# Review of an antibody Fv designed against a DUF1064 domain-containing protein

The binder covered a patch of loop and strand on a DUF1064 domain-containing protein from a marine sediment metagenome. The loops presented acidic side chains, a methionine and a cysteine, while the strands contributed a tyrosine, an arginine and a lysine. All structures and binding effects described here were model predictions, and experiments might show otherwise.

Target sequence: MNKYGAVRTFSALCGRQFDSKAEMRRAEELALMEKGDLIMDLEYQVKFVLCAKPRITITVDFKYYDCEKRLKVHEDVKGILTRDFRTKMAWLEQLHGIQVILSGNQDKLWKGY

Starting Fv: VH: EVQLVESGGGLIQPGGSLRLSCAASGLTLRGKDMSWVRQAPGKGLEWVSVIEKDGDTHYADSVKGRFTISRDNSKNTLYLQMNSLRAEDTAVYYCARLHFGFSSWGQGTLVTVSS VL: DIQMTQSPSSLSASVGDRVTITCQASQDVSNELNWYQQKPGKAPKLLIYDADNLRTGVPSRFSGSGSGTDFTFTISSLQPEDIATYYCQQGRSLPYTFGQGTRLEIK

Predicted complex (target, then binder):
């Protein structure tokens, strides 16, 4: 009965499938925070075009508005942070002023600093 | 789904009183900032009053001392008591949730103050 | 009180046009500026909050920008269903105040 099992990766709470259990768990936390008015306008799998020719994109797991801080949050759940993804995050920040927040168990290794 | 339904509007003579009600469903009024906003016929929007989540109330100068906002959490209903009504109070009165703007609105109830 | 001045007061444009409405506050409101759409006989609908944050379900052709005293609302490609009056509103300080509105029509 646990819809969070590896077999399905489907979340009944969010009404969609996720690429990993870690992403699904975070999505369900955020959905509950939205129900509690801690965040607003939660979106999943938000794509940004970094370059049109050649076509280069980055997809961020979540976008929402933090009601306490009064700011947009772009968040990604990462297991392993590749050089390519780090480059794209820096590019996204340069192009749009967006700083992606990383979450998951790898956060302990990356929040340093 | 949030629904706010206003009632209690009507035709009243100057100096009269009315009480507006706003029944909420899909939203629990306890712990929320709730507001009344009005719109005179053919005119723009004017904020009237707010009751904050902690019960503090604030009023536009044009209604201060005459109007009282309140809520009954057990009935999940917001109220606006309007006393000493004047012709310039004629408007459609909207109930709205205040949460980063007026995020949810009722359909409004018309109050007409005329001899 | 913070006065909100919208420009223009009315506007006529063709389907597909880029539409721009401006809002000026008499005092600094930081980013606490909201935009509403109101169709005839209907309640206002919040489209954009805190200057540039689009409500869920609002089409992406709508956007907002600005901070402080000068704010802009844009429809990137006007659609027939966008016929409405648009209001800005500051949420920084009491009394909350609205602009006088911009009536948008299709040519």
């Amino acid at each position: 009965m646990n819809k969070y099992g590896a077999v399905r990766t489907f979340s009944a709470l969010c009404g969609r499938q996720f690429d990993s259990k870690a992403e699904m768990r975070r999505a369900e936390e955020l959905a509950l925070m939205e129900k509690g008015d801690l965040i607003m306008d939660l979106e999943y799998q938000v794509k940004f075009v970094l370059c049109a020719k050649p076509r280069i994109t980055i997809t961020v797991d979540f976008k929402y508005y933090d009601c306490e801080k009064r700011l947009k949050v772009h968040e990604d759940v990462k297991g392993i942070l590749t050089r390519d993804f780090r480059t794209k995050m820096a590019w996204l920040e340069q192009l749009h002023g967006i700083q992606v927040i990383l979450s998951g168990n790898q956060d302990k290794l990356w929040k340093g600093y | 789904e949030v629904q706010l339904v206003e009632s209690g509007g009507g035709l009243i003579q100057p100096g009269g009183s009315l009480r507006l009600s706003c029944a909420a469903s899909g939203l629990t009024l306890r712990g929320k900032d709730m507001s009344w906003v009005r719109q005179a016929p053919g005119k723009g929007l004017e904020w009237v009053s707010v009751i904050e989540k902690d019960g503090d109330t604030h009023y536009a100068d044009s209604v201060k001392g005459r109007f009282t906002i309140s809520r009954d959490n057990s009935k999940n209903t917001l109220y606006l008591q309007m006393n000493s009504l004047r012709a310039e109070d004629t408007a459609v009165y909207y109930c709205a949730r205040l949460h980063f703007g007026f995020s949810s609105w009722g359909q409004g109830t018309l109050v007409t103050v005329s001899s | 009180d913070i006065q909100m001045t919208q420009s223009p007061s009315s506007l006529s444009a063709s389907v597909g046009d880029r539409v721009t409405i401006t809002c000026q506050a008499s005092q600094d409101v930081s980013n606490e500026l909201n935009w509403y759409q109101q169709k005839p006989g209907k309640a206002p609908k919040l489209l954009i909050y805190d200057a540039d944050n689009l409500r869920t379900g609002v089409p992406s052709r709508f956007s907002g920008s600005g901070s402080g005293t000068d704010f802009t609302f844009t429809i990137s490609s006007l659609q027939p269903e966008d016929i409405a009056t648009y209001y800005c509103q500051q949420g920084r300080s009491l009394p909350y105040t609205f602009g006088q509105g911009t009536r948008l029509e299709i040519k």

Binder residues carry the prefix H: for the heavy chain or L: for the light chain, and residues without a prefix belong to the target. Numbering is sequential along each chain and follows no antibody scheme.

In the starting design, H:R97 of CDR-H3 formed a salt bridge with D37, H:H99 rested on M40, and H:F100 lay against M40, Y65, C67 and R70. On the light chain, L:E32 and L:D50 paired with R70, while L:D52 and L:N53 met K72. L:Y49, L:R55 and L:T56 gathered around D41. Each trial was made on the best design so far, called the incumbent, and judged against it.

Trial 1. The replacements were E to P at position L:32 and D to H at position L:50, and our model suggested that together they severely hindered recognition of the target. L:E32 in CDR-L1 and L:D50 in CDR-L2 had both formed salt bridges with R70, and L:D50 had also packed against Y65 and hydrogen-bonded to it. The variant could not be placed reliably. Removing both negative partners of the arginine was a plausible cause, though proline may also have distorted its loop. The starting design remained the incumbent.

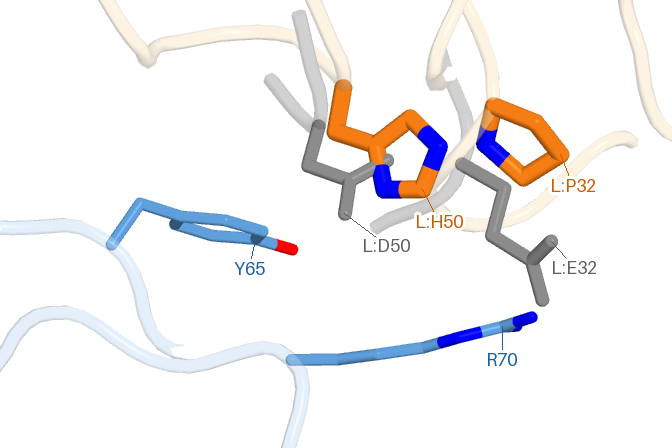
D to H at L:50 and E to P at L:32 are shown with Y65 and R70, with old side chains in gray, new ones in orange and target residues in blue. In every panel, a dashed line is a polar contact in that particular model; some don't hold up in repeat predictions, and the text doesn't count them.

Trial 2. With T to R at position L:56, predicted binding came out about equal to the incumbent's. This CDR-L2 threonine had hydrogen-bonded to D41 through both backbone and side chain. The longer arginine instead lay against D41 and E43, bonded to the backbone of target L42 and reached E34 for a salt bridge, while H:H99 lost contact with M40. The gains and losses apparently cancelled, and the threonine was kept.

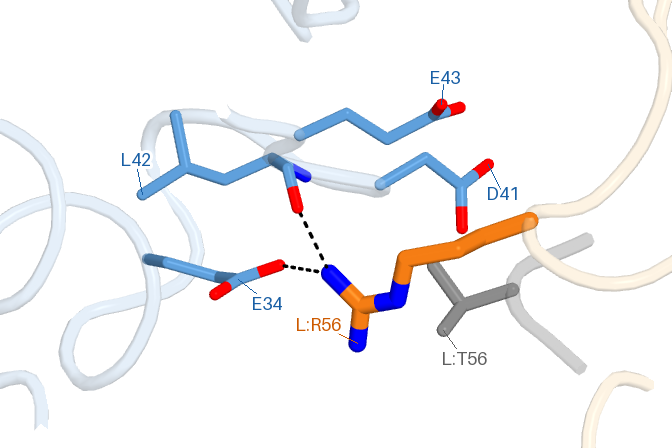
T to R at L:56 is shown with target residues E34, D41, L42 and E43.

Trial 3. In the variant with F to L at position H:100 and Y to N at position L:49, the modelled association with the target was far weaker than in the incumbent. Both original rings had packed against M40 and Y65, and the framework residue L:Y49 had also hydrogen-bonded to D41. No dependable pose emerged. The smaller side chains probably covered this surface poorly, but the trial could not divide the loss between them. Neither was retained.

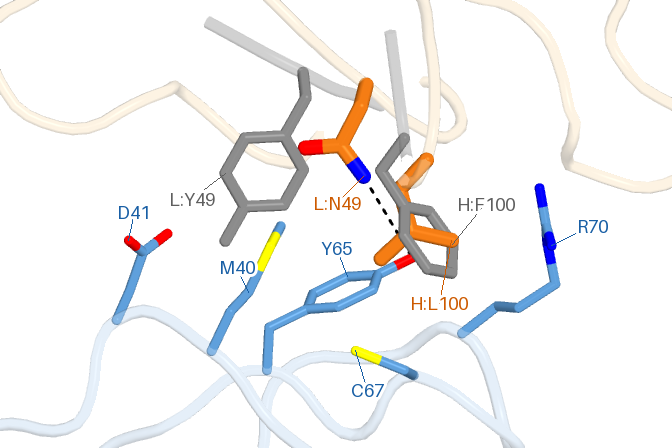
F to L at H:100 and Y to N at L:49 are shown with M40, D41, Y65, C67 and R70.

Trial 4. Y to L at position L:49 was flagged by the model as probably binding more loosely than the incumbent. Leucine preserved hydrophobic character but had neither the flat ring that had met M40, D41 and Y65 nor a hydroxyl to offer D41. Its own contacts were uncertain, but the result suggested that hydrophobicity alone was insufficient here. The tyrosine stayed.

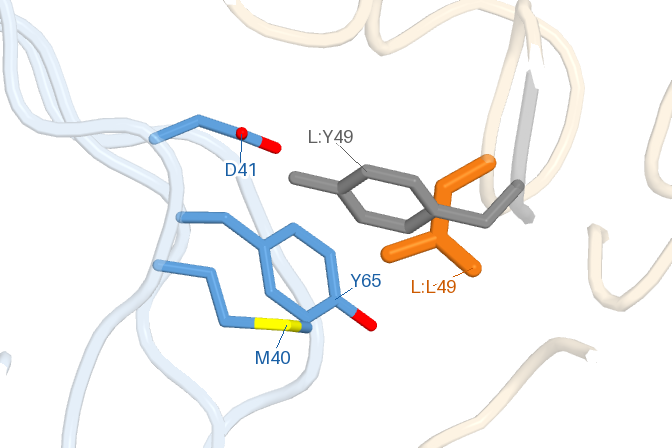
Y to L at L:49 is shown with M40, D41 and Y65.

Trial 5. Our model suggested that F to Y at position H:100 hindered recognition of the target. The replacement added only a hydroxyl to the ring lodged among M40, Y65, C67 and R70. That group may have lacked room or a hydrogen-bond partner, although the variant gave no trustworthy pose in which to check. Phenylalanine was kept.

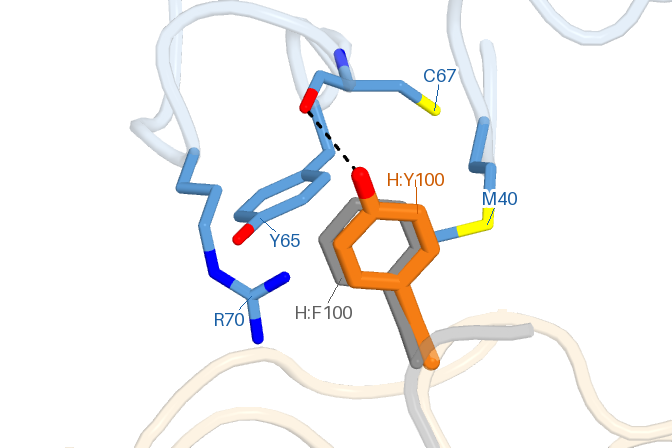
F to Y at H:100 is shown with M40, Y65, C67 and R70.

Trial 6. With N to I at position L:53, computed binding came out weaker than for the incumbent. The asparagine, in CDR-L2, had rested against Y65 and K72. A branched, nonpolar side chain may have suited the polar ends of those residues less well than an amide did. Its placement was unresolved, and the replacement was dropped.

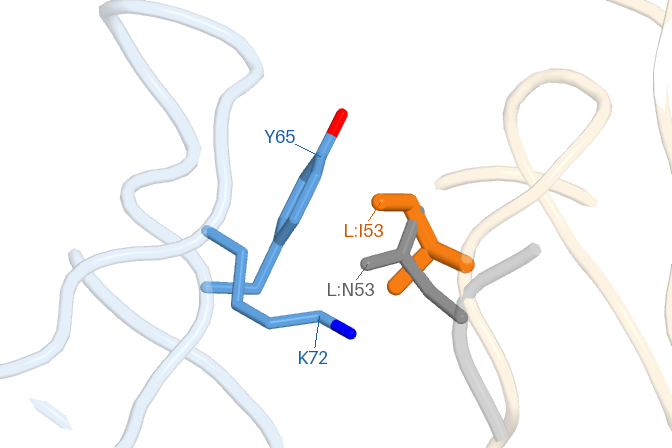
N to I at L:53 is shown with Y65 and K72.

Trial 7. In the variant with F to H at position H:100 and E to K at position L:32, the hold on the target was predicted to be far weaker than in the incumbent. Histidine put a smaller, more polar ring where phenylalanine had packed, and lysine put a positive charge where glutamate had paired with R70. Poorer packing and charge repulsion were both plausible, but no reliable complex was obtained. Both replacements were discarded.

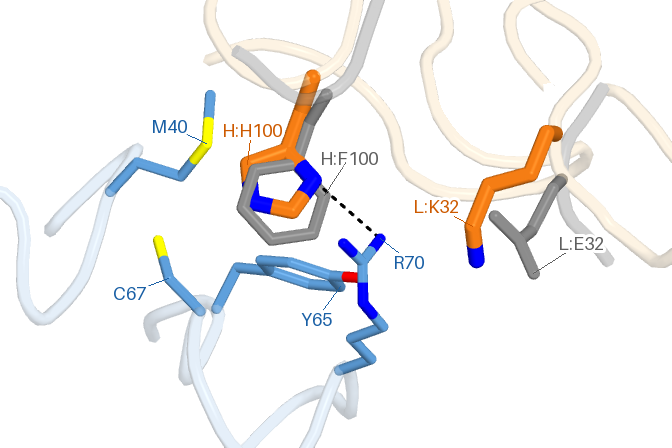
F to H at H:100 and E to K at L:32 are shown with M40, Y65, C67 and R70.

Trial 8. The prediction flagged S to T at position H:103 as probably binding more tightly than the incumbent. This CDR-H3 serine had made no lasting contact with the target, and the threonine only grazed M40. Elsewhere, L:R55 gained packing against its salt-bridge partner D41. With so little direct contact, the branched side chain may have acted by steadying the loop. The variant became the incumbent.

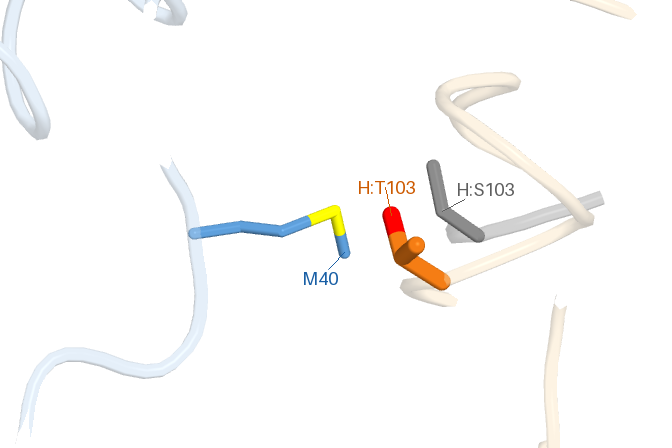
S to T at H:103 is shown with M40.

Trial 9. Our model suggested that D to S at position H:56, together with G to T at position L:91, enhanced recognition of the target. These sites, in CDR-H2 and CDR-L3 respectively, had no consistent contact with the target before or after, so the contacts did not explain the gain. One replacement removed a negative charge and the other a flexible glycine, but neither was tested alone. Both were carried forward.

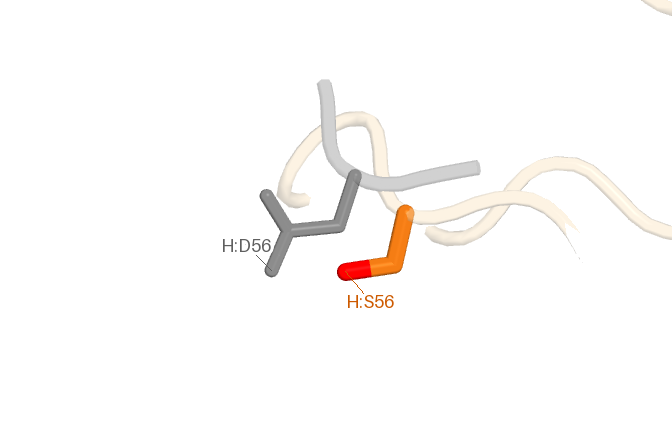
D to S at H:56 is shown, with no target residue near enough to be drawn.

Trial 10. With Y to W at position L:49, predicted binding came out far weaker than for the incumbent. Tryptophan still packed against M40 and Y65 but lost both the packing and the hydrogen bond with D41. The packing of L:E32 on R70 and of L:D50 on Y65 also disappeared, while L:T56 rearranged its bonding to D41 and came against E43. The larger ring seemed to unsettle its neighbours, and it was not adopted.

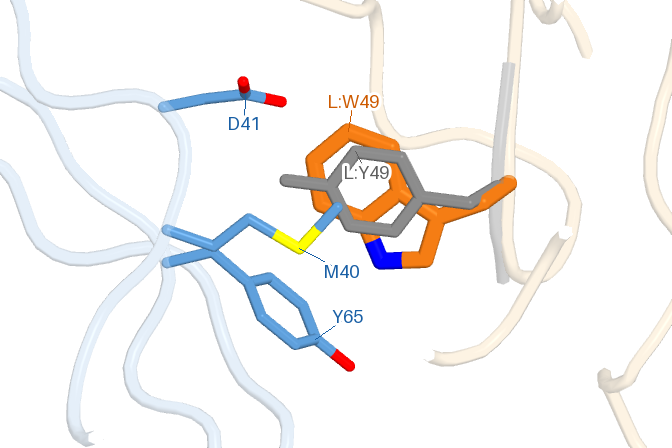
Y to W at L:49 is shown with M40, D41 and Y65.

Trial 11. In the variant with Y to V at position L:49, the computed association was weaker than in the incumbent. Valine reached only M40, giving up Y65 and D41. H:F100 also came away from Y65, and the backbone of L:D52 lost its hydrogen bond to K72. This suggested that the tyrosine helped seat the surrounding interface, and the incumbent stood.

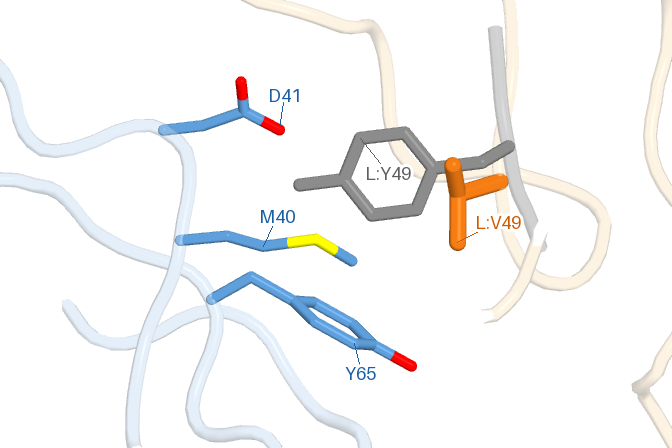
Y to V at L:49 is shown with M40, D41 and Y65.

Trial 12. Y to F at position L:49 was flagged in the modelling as probably a looser binder than the incumbent. The ring remained against M40 and Y65 but no longer engaged D41. L:D50 lost its packing on Y65, and the backbone hydrogen bonds from L:D52 to K72 and from L:T56 to D41 were lost, although L:T56 gained a bond to E43. Since only the hydroxyl had been removed, this was the clearest sign that its bond to D41 mattered. The replacement was set aside.

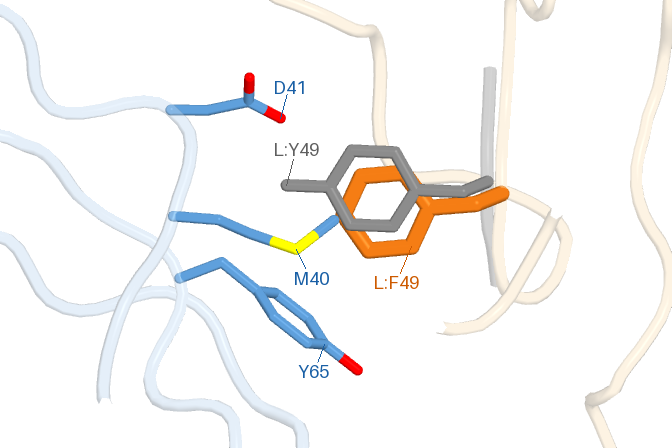
Y to F at L:49 is shown with M40, D41 and Y65.

Trial 13. Our model suggested that Y to N at position L:49, this time alone, hindered recognition of the target. Asparagine merely brushed M40 and Y65 and made no bond to D41. L:N53 gained a hydrogen bond to K72, but L:D52 lost its own, and the packing of H:F100 on Y65 and of L:R55 on D41 disappeared. A polar group apparently needed the reach and surface of the ring to be useful here. The incumbent was unchanged.

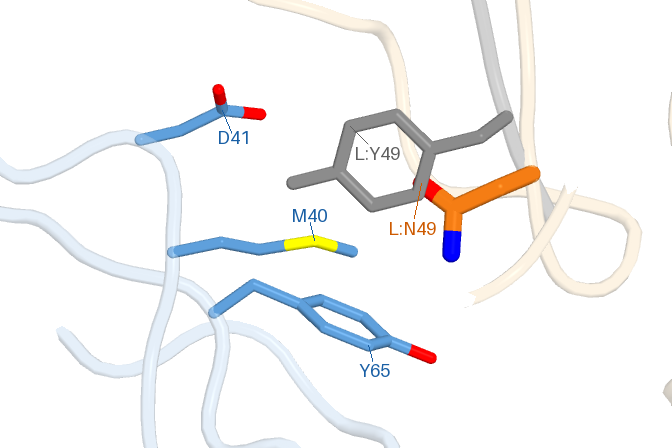
Y to N at L:49 is shown with M40, D41 and Y65.

Trial 14. With H to K at position H:99, modelled binding came out stronger than for the incumbent. The CDR-H3 histidine had packed only against M40. Lysine kept that contact, added packing against C67 and hydrogen-bonded to the backbone of D37. Its long, flexible chain probably let it lie along the sulfur-containing side chains while offering an amine to a backbone carbonyl. This variant became the incumbent.

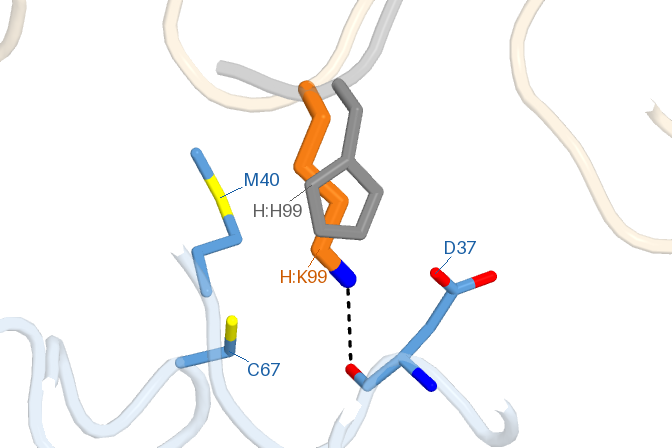
H to K at H:99 is shown with D37, M40 and C67.

Trial 15. In the variant with K to L at position H:99, the hold on the target was expected to be weaker than in the incumbent. Leucine retained M40 but lost C67 and the bond to the D37 backbone, leaving the same contact that histidine had made. This supported the inference that lysine's length and polar tip were its useful features, and lysine was kept.

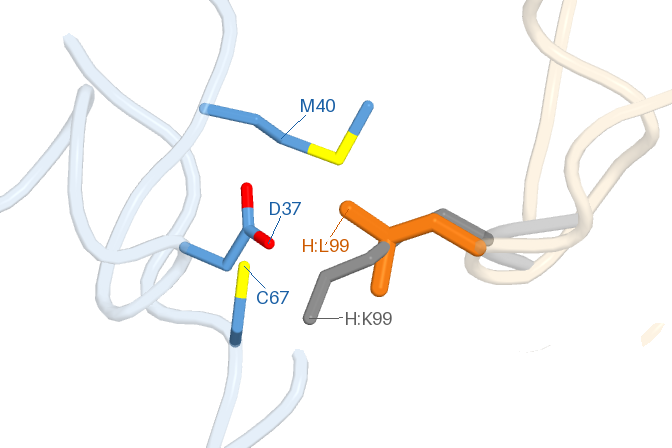
K to L at H:99 is shown with D37, M40 and C67.

Trial 16. F to W at position H:100, combined with R to T at position L:55, was flagged by the model as probably binding far more loosely than the incumbent. Tryptophan may have been too bulky for the space among M40, Y65, C67 and R70, and threonine could not reproduce the salt bridge from the CDR-L2 arginine to D41. The binding geometry was uncertain and neither effect was isolated. Both replacements were dropped.

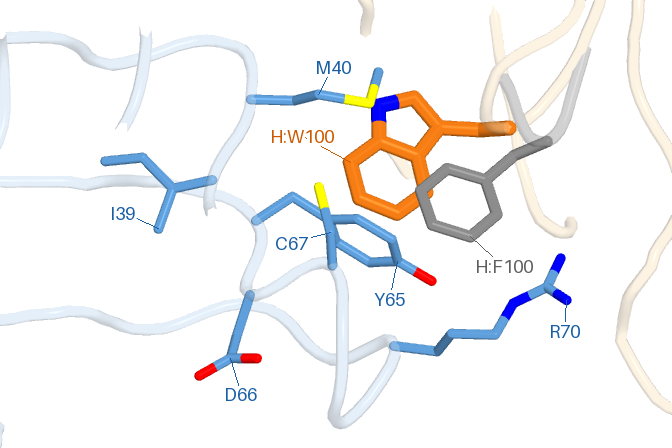
F to W at H:100 is shown with the variant laid onto the earlier design's pose, beside I39, M40, Y65, D66, C67 and R70.

Trial 17. Our model suggested that L to M at position L:54 had little effect on recognition of the target. Both side chains at this CDR-L2 site made only glancing contact with D41. L:T56 lost the packing against D41 that it had in the incumbent, without evident cost. The site appeared tolerant of a similar hydrophobic residue, and the leucine stayed.

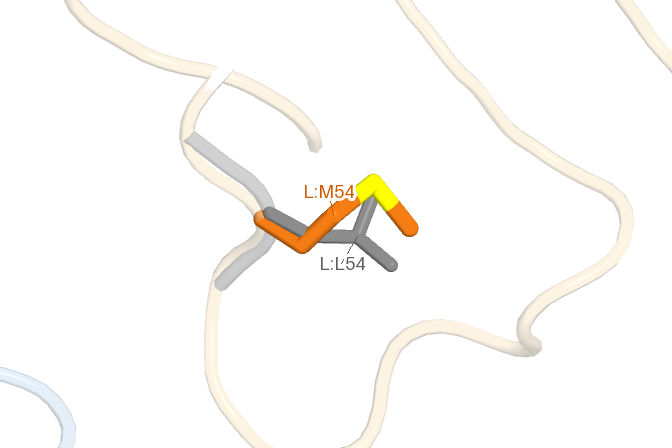
L to M at L:54 is shown, with no target residue near enough to be drawn.

The best design overall was the one from trial 14. It carried D to S at H:56, H to K at H:99, S to T at H:103 and G to T at L:91. It was predicted to bind far better than the starting design, with moderate confidence in the modelled interface. That interface also included salt bridges from H:K32 to D37 and from L:D52 to K72, although neither binder residue had been replaced.

Final Fv: VH: EVQLVESGGGLIQPGGSLRLSCAASGLTLRGKDMSWVRQAPGKGLEWVSVIEKDGSTHYADSVKGRFTISRDNSKNTLYLQMNSLRAEDTAVYYCARLKFGFTSWGQGTLVTVSS VL: DIQMTQSPSSLSASVGDRVTITCQASQDVSNELNWYQQKPGKAPKLLIYDADNLRTGVPSRFSGSGSGTDFTFTISSLQPEDIATYYCQQTRSLPYTFGQGTRLEIK

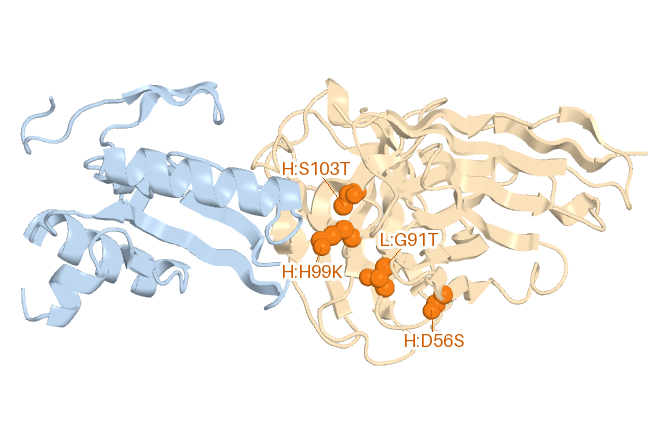
The whole final complex is shown with the target in pale blue, the binder in pale orange and the side chains that differ from the start as orange spheres.

The predictions favored an aromatic core over M40 and Y65, surrounded by charges complementary to the target's. At L:49 they favored tyrosine over every alternative tried, apparently because it combined a ring of suitable size with a hydroxyl for D41. At H:100 they favored phenylalanine over tyrosine, while leucine, histidine and tryptophan fared poorly but were tested only alongside other replacements. Lysine was preferred at H:99, where it reached C67 and the D37 backbone, and asparagine was preferred to isoleucine at L:53. Threonine at H:103 and the pairing of serine at H:56 with threonine at L:91 helped despite little or no direct contact.

Around that core, the favored design kept acidic L:E32 and L:D50 at R70, acidic L:D52 at K72, basic H:K32 and H:R97 at D37, and basic L:R55 at D41, although none of these pairings was tested alone. The predictions argued against resizing either central ring, removing the hydroxyl at L:49 or adding one at H:100, and, less directly, against taking away the charged partners of R70 and D41.